# Fitting a helical minibinder to a type I restriction endonuclease subunit

The chemical problem here is covering a long, partly greasy surface that is interrupted by lysines and arginines. Leucine and isoleucine offer simple nonpolar contact, but a basic side chain presents both a hydrocarbon stem and a charged tip. The target is subunit R of a bacterial type I restriction endonuclease, possibly just one domain of it.

Target sequence: MDNLKNIESKKPLGEIVELVDERNNDWTISNLLGVNIYKHFMPSVANTSGIDLSKYKVVRNGIFATNIMHVNRDEILPVALYSIDEPSIVSPAYMTFKVKDDCDMLSEFLMMWFQRPEFDRRAWTYCDSSVRGGLEWSRFCDIQIPVPDKIIQEAIVTIYHTLETRKRINEQLKNTIKPLCPVLMKGVVENFKLKQ

Starting design: MSEEEEKEFEEWIEELVEKGEKIIEVNSKINKKIIEVIDAAKKGDPEDLLKNSLKLLDLFDEFDDLVEDFIDVIFDYFEKRN

Computed backbone of the complex, before any changes:
Amino acid sequence: MDNLKNIESKKPLGEIVELVDERNNDWTISNLLGVNIYKHFMPSVANTSGIDLSKYKVVRNGIFATNIMHVNRDEILPVALYSIDEPSIVSPAYMTFKVKDDCDMLSEFLMMWFQRPEFDRRAWTYCDSSVRGGLEWSRFCDIQIPVPDKIIQEAIVTIYHTLETRKRINEQLKNTIKPLCPVLMKGVVENFKLKQ
Amino acid sequence: MSEEEEKEFEEWIEELVEKGEKIIEVNSKINKKIIEVIDAAKKGDPEDLLKNSLKLLDLFDEFDDLVEDFIDVIFDYFEKRN
Repeated sequence: MDNLKNIESKKPLGEIVELVDERNNDWTISNLLGVNIYKHFMPSVANTSGIDLSKYKVVRNGIFATNIMHVNRDEILPVALYSIDEPSIVSPAYMTFKVKDDCDMLSEFLMMWFQRPEFDRRAWTYCDSSVRGGLEWSRFCDIQIPVPDKIIQEAIVTIYHTLETRKRINEQLKNTIKPLCPVLMKGVVENFKLKQ
Repeated sequence: MSEEEEKEFEEWIEELVEKGEKIIEVNSKINKKIIEVIDAAKKGDPEDLLKNSLKLLDLFDEFDDLVEDFIDVIFDYFEKRN
């Protein structure tokens, strides 16, 4: 009962997250990723021939990566949560961070906030025009995020995952069915013409 | 929690339940339409297959719109609390 009455308080991101700086020093990780403006990790298109990959940052399950360099230009903050057990690497240009161990914030709930268009608009307003078109980490850390009770966060994340799972199944079916409709339409029209 | 805050919370829950019920209804229609598409394919009826396939695609779009709206309602509540 009382937990429901305390369903929200806002905290600055600087109280929620902390930077992580793990490097690929032993060259064991070769899967190089980037983060796109649609908020997903994707294979990097960068040519790494002759580049020292030991300087690249490791992302593990629960680590976020973001590129704050071009937010003023793009009006979108590229950010993604890594959720796979096998680690990958990203270029040193990315900021890598995680939810602090003593913060009652689910990484997946925080990522849902990062996916909101309203968050991109907020991040854009924090860009200082005197800073080379980017968002400073200190200004990113000033952005306020609601932190409801963890039980509420867990419920929301569970509902979200259930709905997204159905959307993914629907998308697979859509990708199979949608290309067939023009072919079926042409066949129906030609058959009708032949009967006349 | 003030009377106003309790009213806002109750209205939020009511809106979530209403929108959740619409999502469940459309999901059920999707399940039925999938069966109808399969049946049309088995009969080898291209007009029926096309008709049901187009309806199924419309239901997918409706489901996606309803889910987006439901998630917006969740997060808009937290956004407006300050």

The binder has 82 residues in two helices, with helix 2 supplying most of the contacts. All structures are computed, and every statement about binding is a prediction rather than a measurement. Each variant mutates the current lead, initially the starting design, and is compared with it.

## The middle and C-terminal end of helix 2

F70M replaces a binder phenylalanine that rests against the target's Ile159 and Leu163. After this mutation, the binder is predicted to hold on about as tightly as the current lead, which stays in place. Methionine only grazes those residues, suggesting that the ring's contacts contribute little.

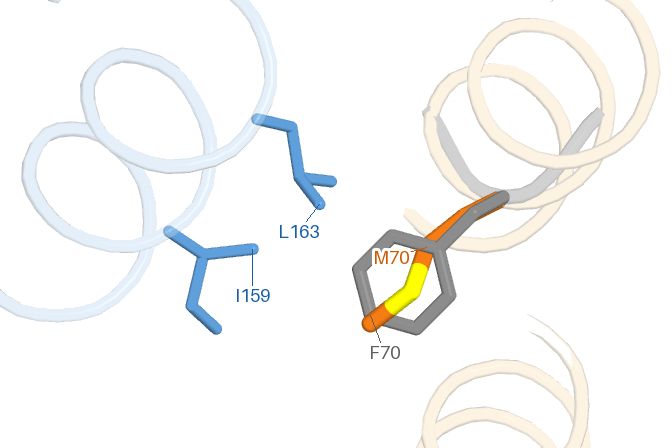
F70M beside target Ile159 and Leu163, with the old side chain gray, the new one orange and target residues blue. Each close-up shows one of several predicted models, with close polar atoms joined by dashes; only those that persist from model to model count as bonds in the text.

The next variant combines F9A, L54F, I71V and E79S. Binder Phe9 brushes target Ile7, Leu54 meets Cys181, Ile71 meets Tyr160, and Glu79 lies against Trp113 while pairing with Arg122. Following these mutations, the binder is expected to bind far less tightly. Phe54 and Val71 keep their partners, Ala9 has none, and Ser79 hydrogen-bonds to target Glu118 instead. Losing the Arg122 salt bridge may matter, but it isn't tested separately.

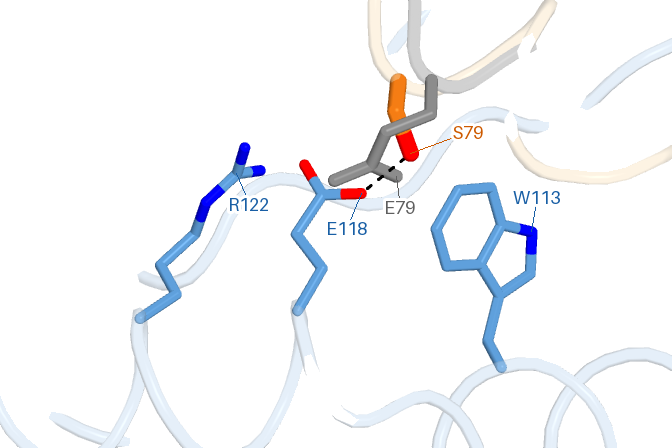
E79S with target Trp113, Glu118 and Arg122.

S53F, F60E, F63N and E79Q come together. Binder Ser53 skims target Ile177 and Cys181, Phe60 covers Asn170, Leu173 and Lys174, Phe63 lies along Arg166 and Lys167, and Glu79 pairs with Arg122. Predicted binding is far weaker than the current lead's. The model finds no reliable placement, so there are no new contacts to read. Making two central aromatic residues polar is a plausible cause.

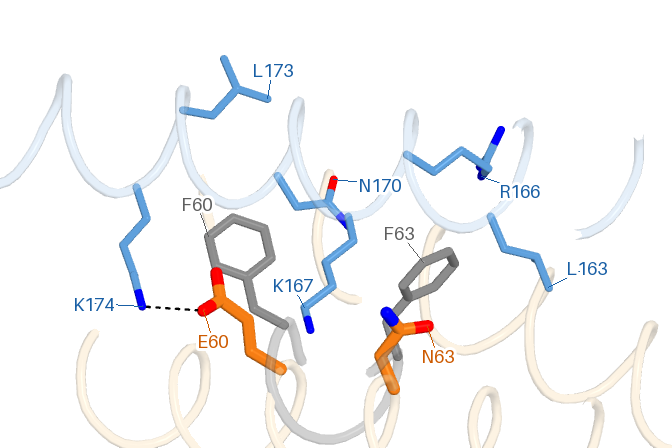
F60E and F63N with target Arg166, Lys167, Asn170, Leu173 and Lys174.

F78G removes the binder ring nestled among the target's Trp113, Pro146, Pro148 and Ile156. Afterward, the modelled hold is far looser than the current lead's. Glycine manages only a glancing contact with target Lys10. This single mutation marks Phe78 as important, probably because it fills a nonpolar pocket, though glycine may also fray the helix end.

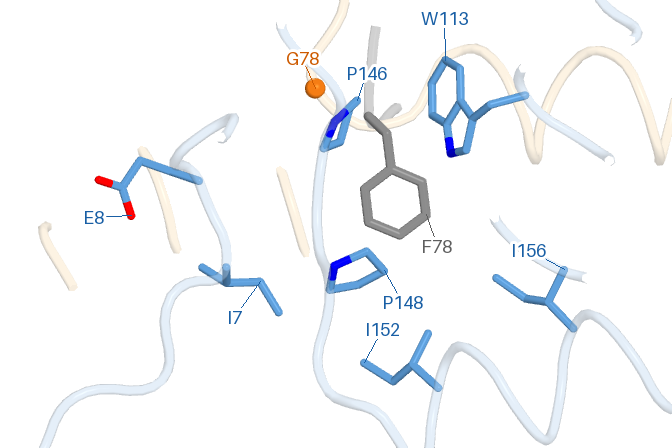
F78G with target Trp113, Pro146, Pro148 and Ile156.

## Around the target's Arg166 and Asn170

Next are F9E, N31L, E47V and F63A. Binder Phe9 is marginally near target Ile7, Asn31 hydrogen-bonds to Arg166, Glu47 touches Val188, and Phe63 covers Arg166 and Lys167. With these changes, the binder is expected to bind far less tightly. Glu9 and Leu31 make no stable contact, Val47 meets target Met185, and Ala63 hardly reaches Arg166. Binder Asn27 also loses its hydrogen bond to that arginine. Stripping Arg166 of both polar and nonpolar partners may explain the drop.

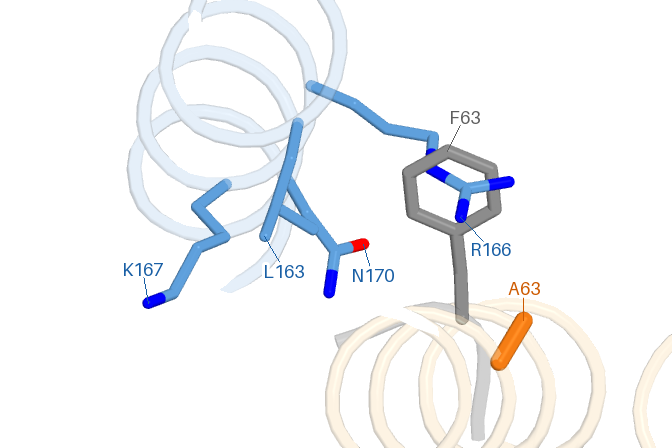
F63A with target Leu163, Arg166, Lys167 and Asn170.

I30E puts an acid where the binder's isoleucine only skims target Arg166 and Asn170. The variant is computed to bind about as strongly as the current lead and is not kept. Glu30 forms a salt bridge with Arg166 and a hydrogen bond to Asn170, while binder Ile71 loses contact with target Tyr160. The new polar bonds may merely repay the cost of shedding water.

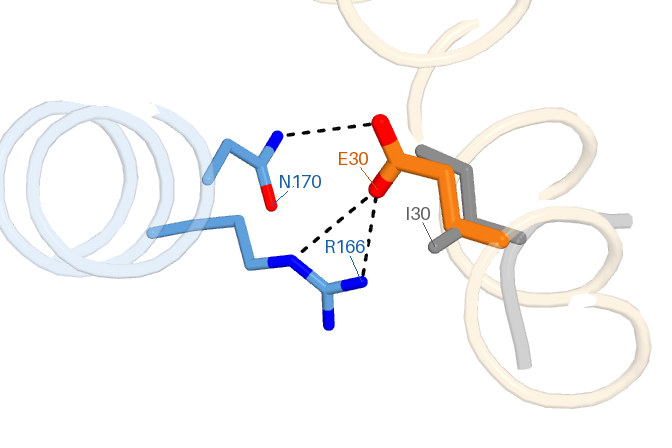
I30E with target Arg166 and Asn170.

I23V, F60R, F70L and E79D follow. Binder Ile23 and Phe70 both touch target Leu163, Phe60 spans Asn170, Leu173 and Lys174, and Glu79 engages Trp113 and Arg122. After these mutations, the predicted hold is far looser. Arg60 pairs with target Glu171 but leaves Leu173 and brings positive charge close to Lys174. Asp79 switches to target Arg116, and Val23 and Leu70 make reduced contact. The new salt bridges apparently cannot offset the lost packing and displaced older bridges.

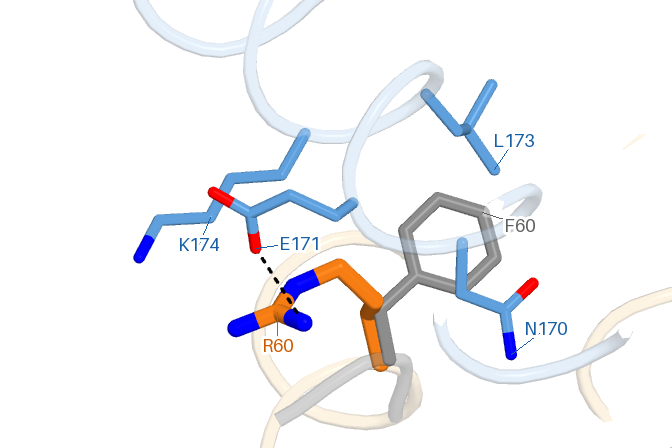
F60R with target Asn170, Glu171, Leu173 and Lys174.

## The target's Ile156 to Lys167 stretch

Another variant carries I34P, L50M, F70W and N82Q. Binder Ile34 lightly touches target Arg166 and Leu173, Leu50 sits against Cys181, Leu184 and Met185, Phe70 meets Ile159 and Leu163, and Asn82 meets Lys10. This binder is expected to bind less tightly than the current lead. Trp70 adds target Tyr160, but Met50 loses Cys181, Gln82 eases off Lys10, and Pro34 has no lasting contact. Proline inside helix 1 is a suspect because it cannot donate a backbone hydrogen bond.

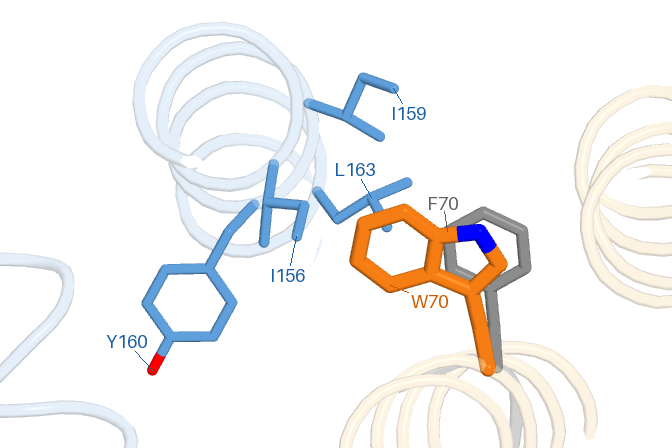
F70W with target Ile156, Ile159, Tyr160 and Leu163.

I71F enlarges a binder residue that touches only the target's Tyr160. Its computed binding is stronger, and it becomes the current lead. The ring reaches target Met112, Ile156, Ile159 and Leu163 as well as Tyr160, apparently filling a hydrophobic hollow that isoleucine leaves open. Nearby, binder Phe70 gives up Leu163, Phe78 gains target Phe109, and Glu79 gains a backbone hydrogen bond with target Lys10.

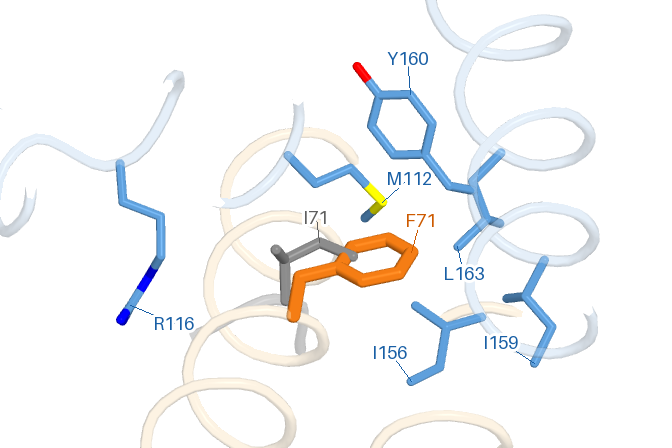
I71F with target Met112, Ile156, Ile159, Tyr160 and Leu163.

D64N neutralizes a binder aspartate lying against target Lys167. After the swap, the binder is predicted to hold about as tightly as the current lead, which is retained. Asparagine keeps that contact, so the charge seems dispensable here.

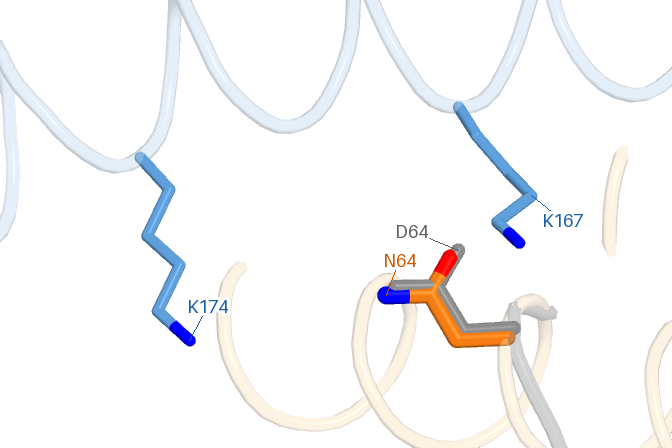
D64N with target Lys167 and Lys174.

## The two ends of the interface

E6L replaces the binder glutamate that forms a salt bridge with target Lys5. Following this change, the binder is expected to bind about as tightly as before, and the lead stands. Leucine finds no consistent partner. A peripheral ion pair, presumably well hydrated, may be worth little.

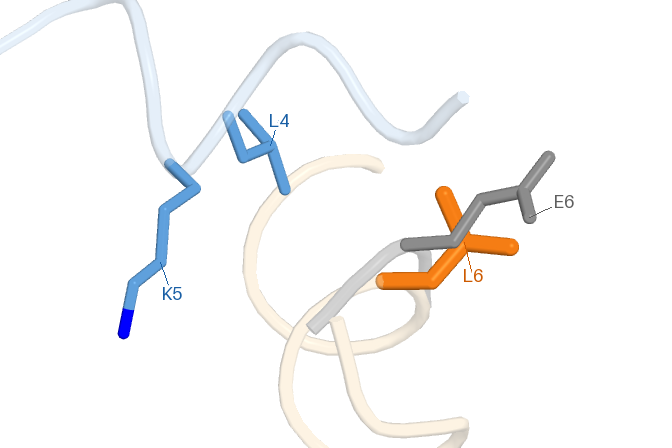
E6L with target Leu4 and Lys5.

P46S alters a binder proline at the start of helix 2 that grazes target Leu184 and Val188. Modelled binding is about as strong as the current lead's, so the proline stays. Serine just brushes Val188, and there was probably little contact to lose.

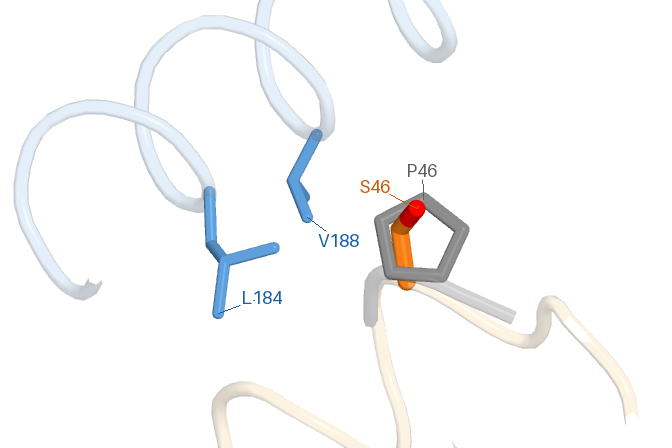
P46S with target Leu184 and Val188.

## Along helix 2 and the target's N-terminus

L57F enlarges the binder leucine lying against target Lys174, Ile177 and Lys178. After this mutation, the predicted hold is about as tight as the current lead's, and the variant is set aside. The ring touches the same residues, while binder Asp61 loses its salt bridge to Lys174. Extra bulk seems to find no new surface here.

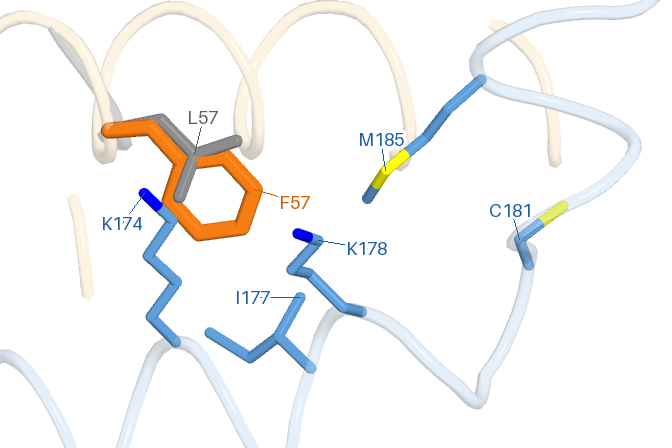
L57F with target Lys174, Ile177 and Lys178.

S53V, F60Y, D72G and R81P are tried together. Binder Ser53 is just within reach of target Ile177 and Cys181, Phe60 covers Asn170, Leu173 and Lys174, Asp72 pairs with Arg116, and Arg81 skims Ile7 and Lys10. The resulting binder is expected to bind far less tightly. Val53 settles against Ile177 and Tyr60 keeps the old ring's partners, but Gly72 loses the salt bridge and Pro81 makes no stable contact. Glycine and proline may also unsettle the end of helix 2 that carries Phe75 and Phe78.

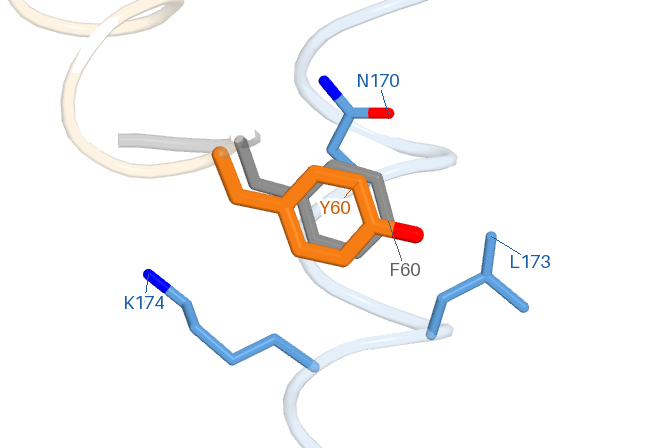
F60Y with target Asn170, Leu173 and Lys174.

L49M, L54Q, F60A and F75V form the next set. Binder Leu49 touches target Leu184, Leu54 touches Cys181, Phe60 spans Asn170 to Lys174, and Phe75 sits among Phe109, Met112, Trp113, Arg116 and Ile156. Computed binding is far weaker than the current lead's. No dependable bound arrangement emerges. Shrinking two well-engaged rings at once is a likely cause, though their shares cannot be separated.

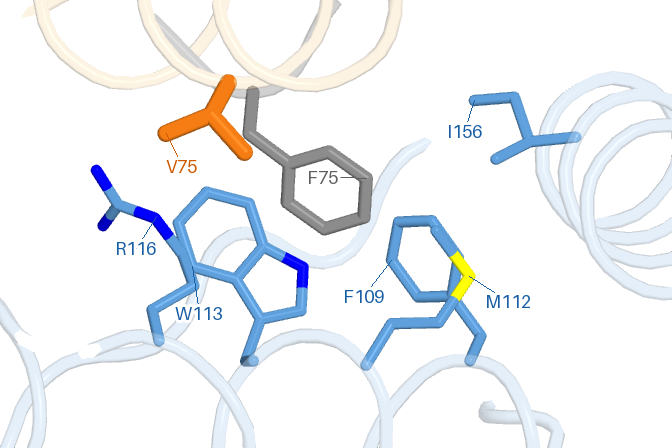
F75V with target Phe109, Met112, Trp113, Arg116 and Ile156.

F9Y adds a hydroxyl to a binder ring that, in the current lead, contacts target Leu4 and Lys5. Afterward, the binder is predicted to hold about as tightly, and the lead is unchanged. Tyrosine keeps only Leu4, suggesting that this edge tolerates small rearrangements.

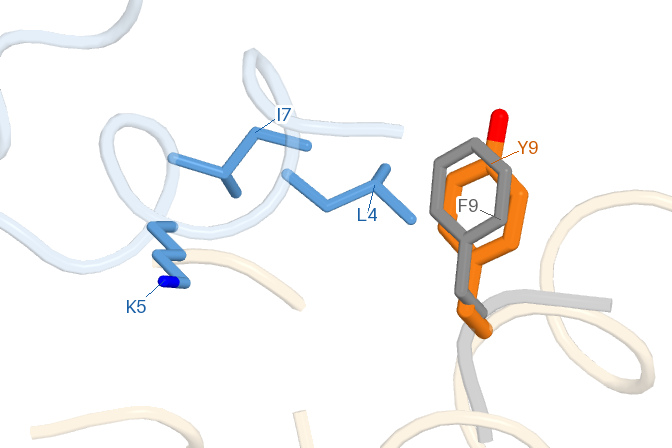
F9Y with target Leu4, Lys5 and Ile7.

## The target's Ile177 to Val188 stretch

L50F, S53D, V67A and D76M come next. Binder Leu50 fits against target Cys181, Leu184 and Met185, Ser53 grazes Ile177 and Cys181, Val67 meets Leu163, and Asp76 pairs with Arg116. Following these mutations, the binder is expected to bind less tightly. Asp53 rests against Ile177 and Ala67 still meets Leu163, but Phe50 has no stable contact and Met76 scarcely reaches Arg116. A poorly fitting ring at 50 or the lost salt bridge could be responsible.

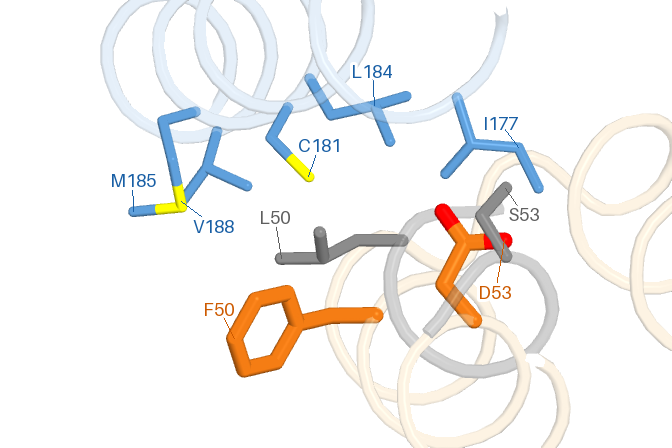
L50F and S53D with target Ile177, Cys181, Leu184 and Met185.

Then come L49A, S53D, L57F and R81Q. Binder Leu49 touches target Leu184, Ser53 skims Ile177 and Cys181, Leu57 meets Lys174, Ile177 and Lys178, and Arg81 brushes Ile7 and Lys10. Predicted binding is stronger, and this variant becomes the current lead. Ala49 and Phe57 keep their partners, Asp53 contacts Ile177, and Gln81 has no regular contact. Binder Pro46 now lies against target Leu184 and Gly187, so the smaller alanine may let this end settle closer. Still, no single mutation earns the credit: L57F alone makes no clear difference, and S53D also occurs in a variant predicted to be weaker.

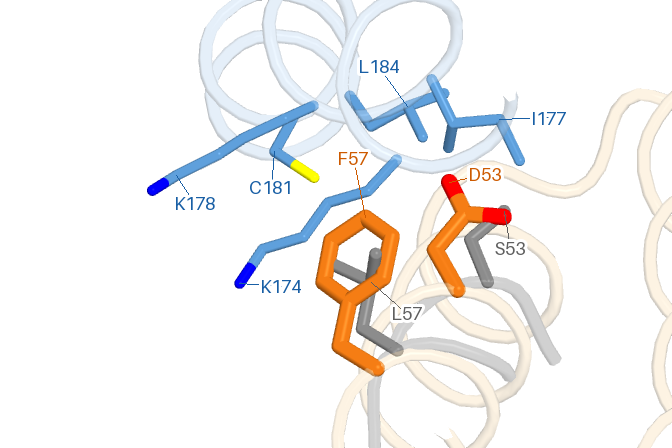
L57F and S53D with target Lys174, Ile177, Lys178, Cys181 and Leu184.

## What this target wants

The best design overall carries L49A, S53D, L57F, I71F and R81Q. It is predicted to bind more strongly than the start, with a confidently modelled interface.

Final design: MSEEEEKEFEEWIEELVEKGEKIIEVNSKINKKIIEVIDAAKKGDPEDALKNDLKLFDLFDEFDDLVEDFFDVIFDYFEKQN

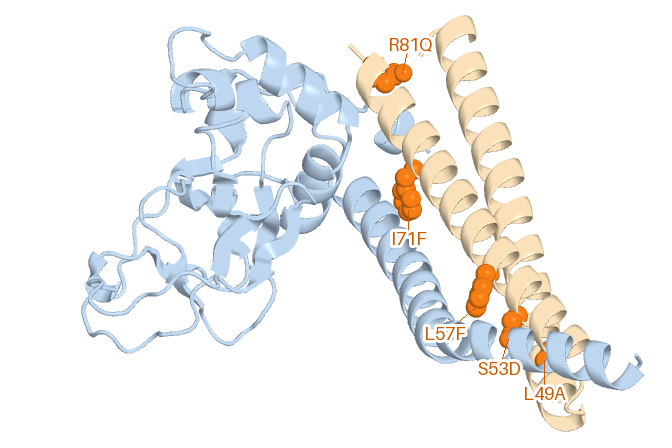
The whole final complex, with the target pale blue, the binder pale orange and side chains that differ from the start as orange spheres.

The predictions favor large hydrophobic side chains along helix 2. The clearest evidence is for binder Phe71, in the hollow around target Met112 and Tyr160, and Phe78, beside target Trp113 and Pro146. Binder Phe60, Phe63, Phe75 and Leu50 also look worth keeping, although they change only in combinations.

The same caveat applies to the polar contacts that the predictions favor: binder Asn27 and Asn31 with target Arg166, Asp76 with Arg116, and Glu79 with Arg122. At the start of helix 2, Ala49, Asp53 and Phe57 are favored as a set together with the distant Gln81. Binder positions 6, 9, 30, 46, 64 and 70 each tolerate the single substitution tried there.

Avoid shrinking the anchoring rings or making them polar, and be wary of glycine or proline within the helices. An extra salt bridge alone brings no predicted gain here, whereas filling an open nonpolar hollow does.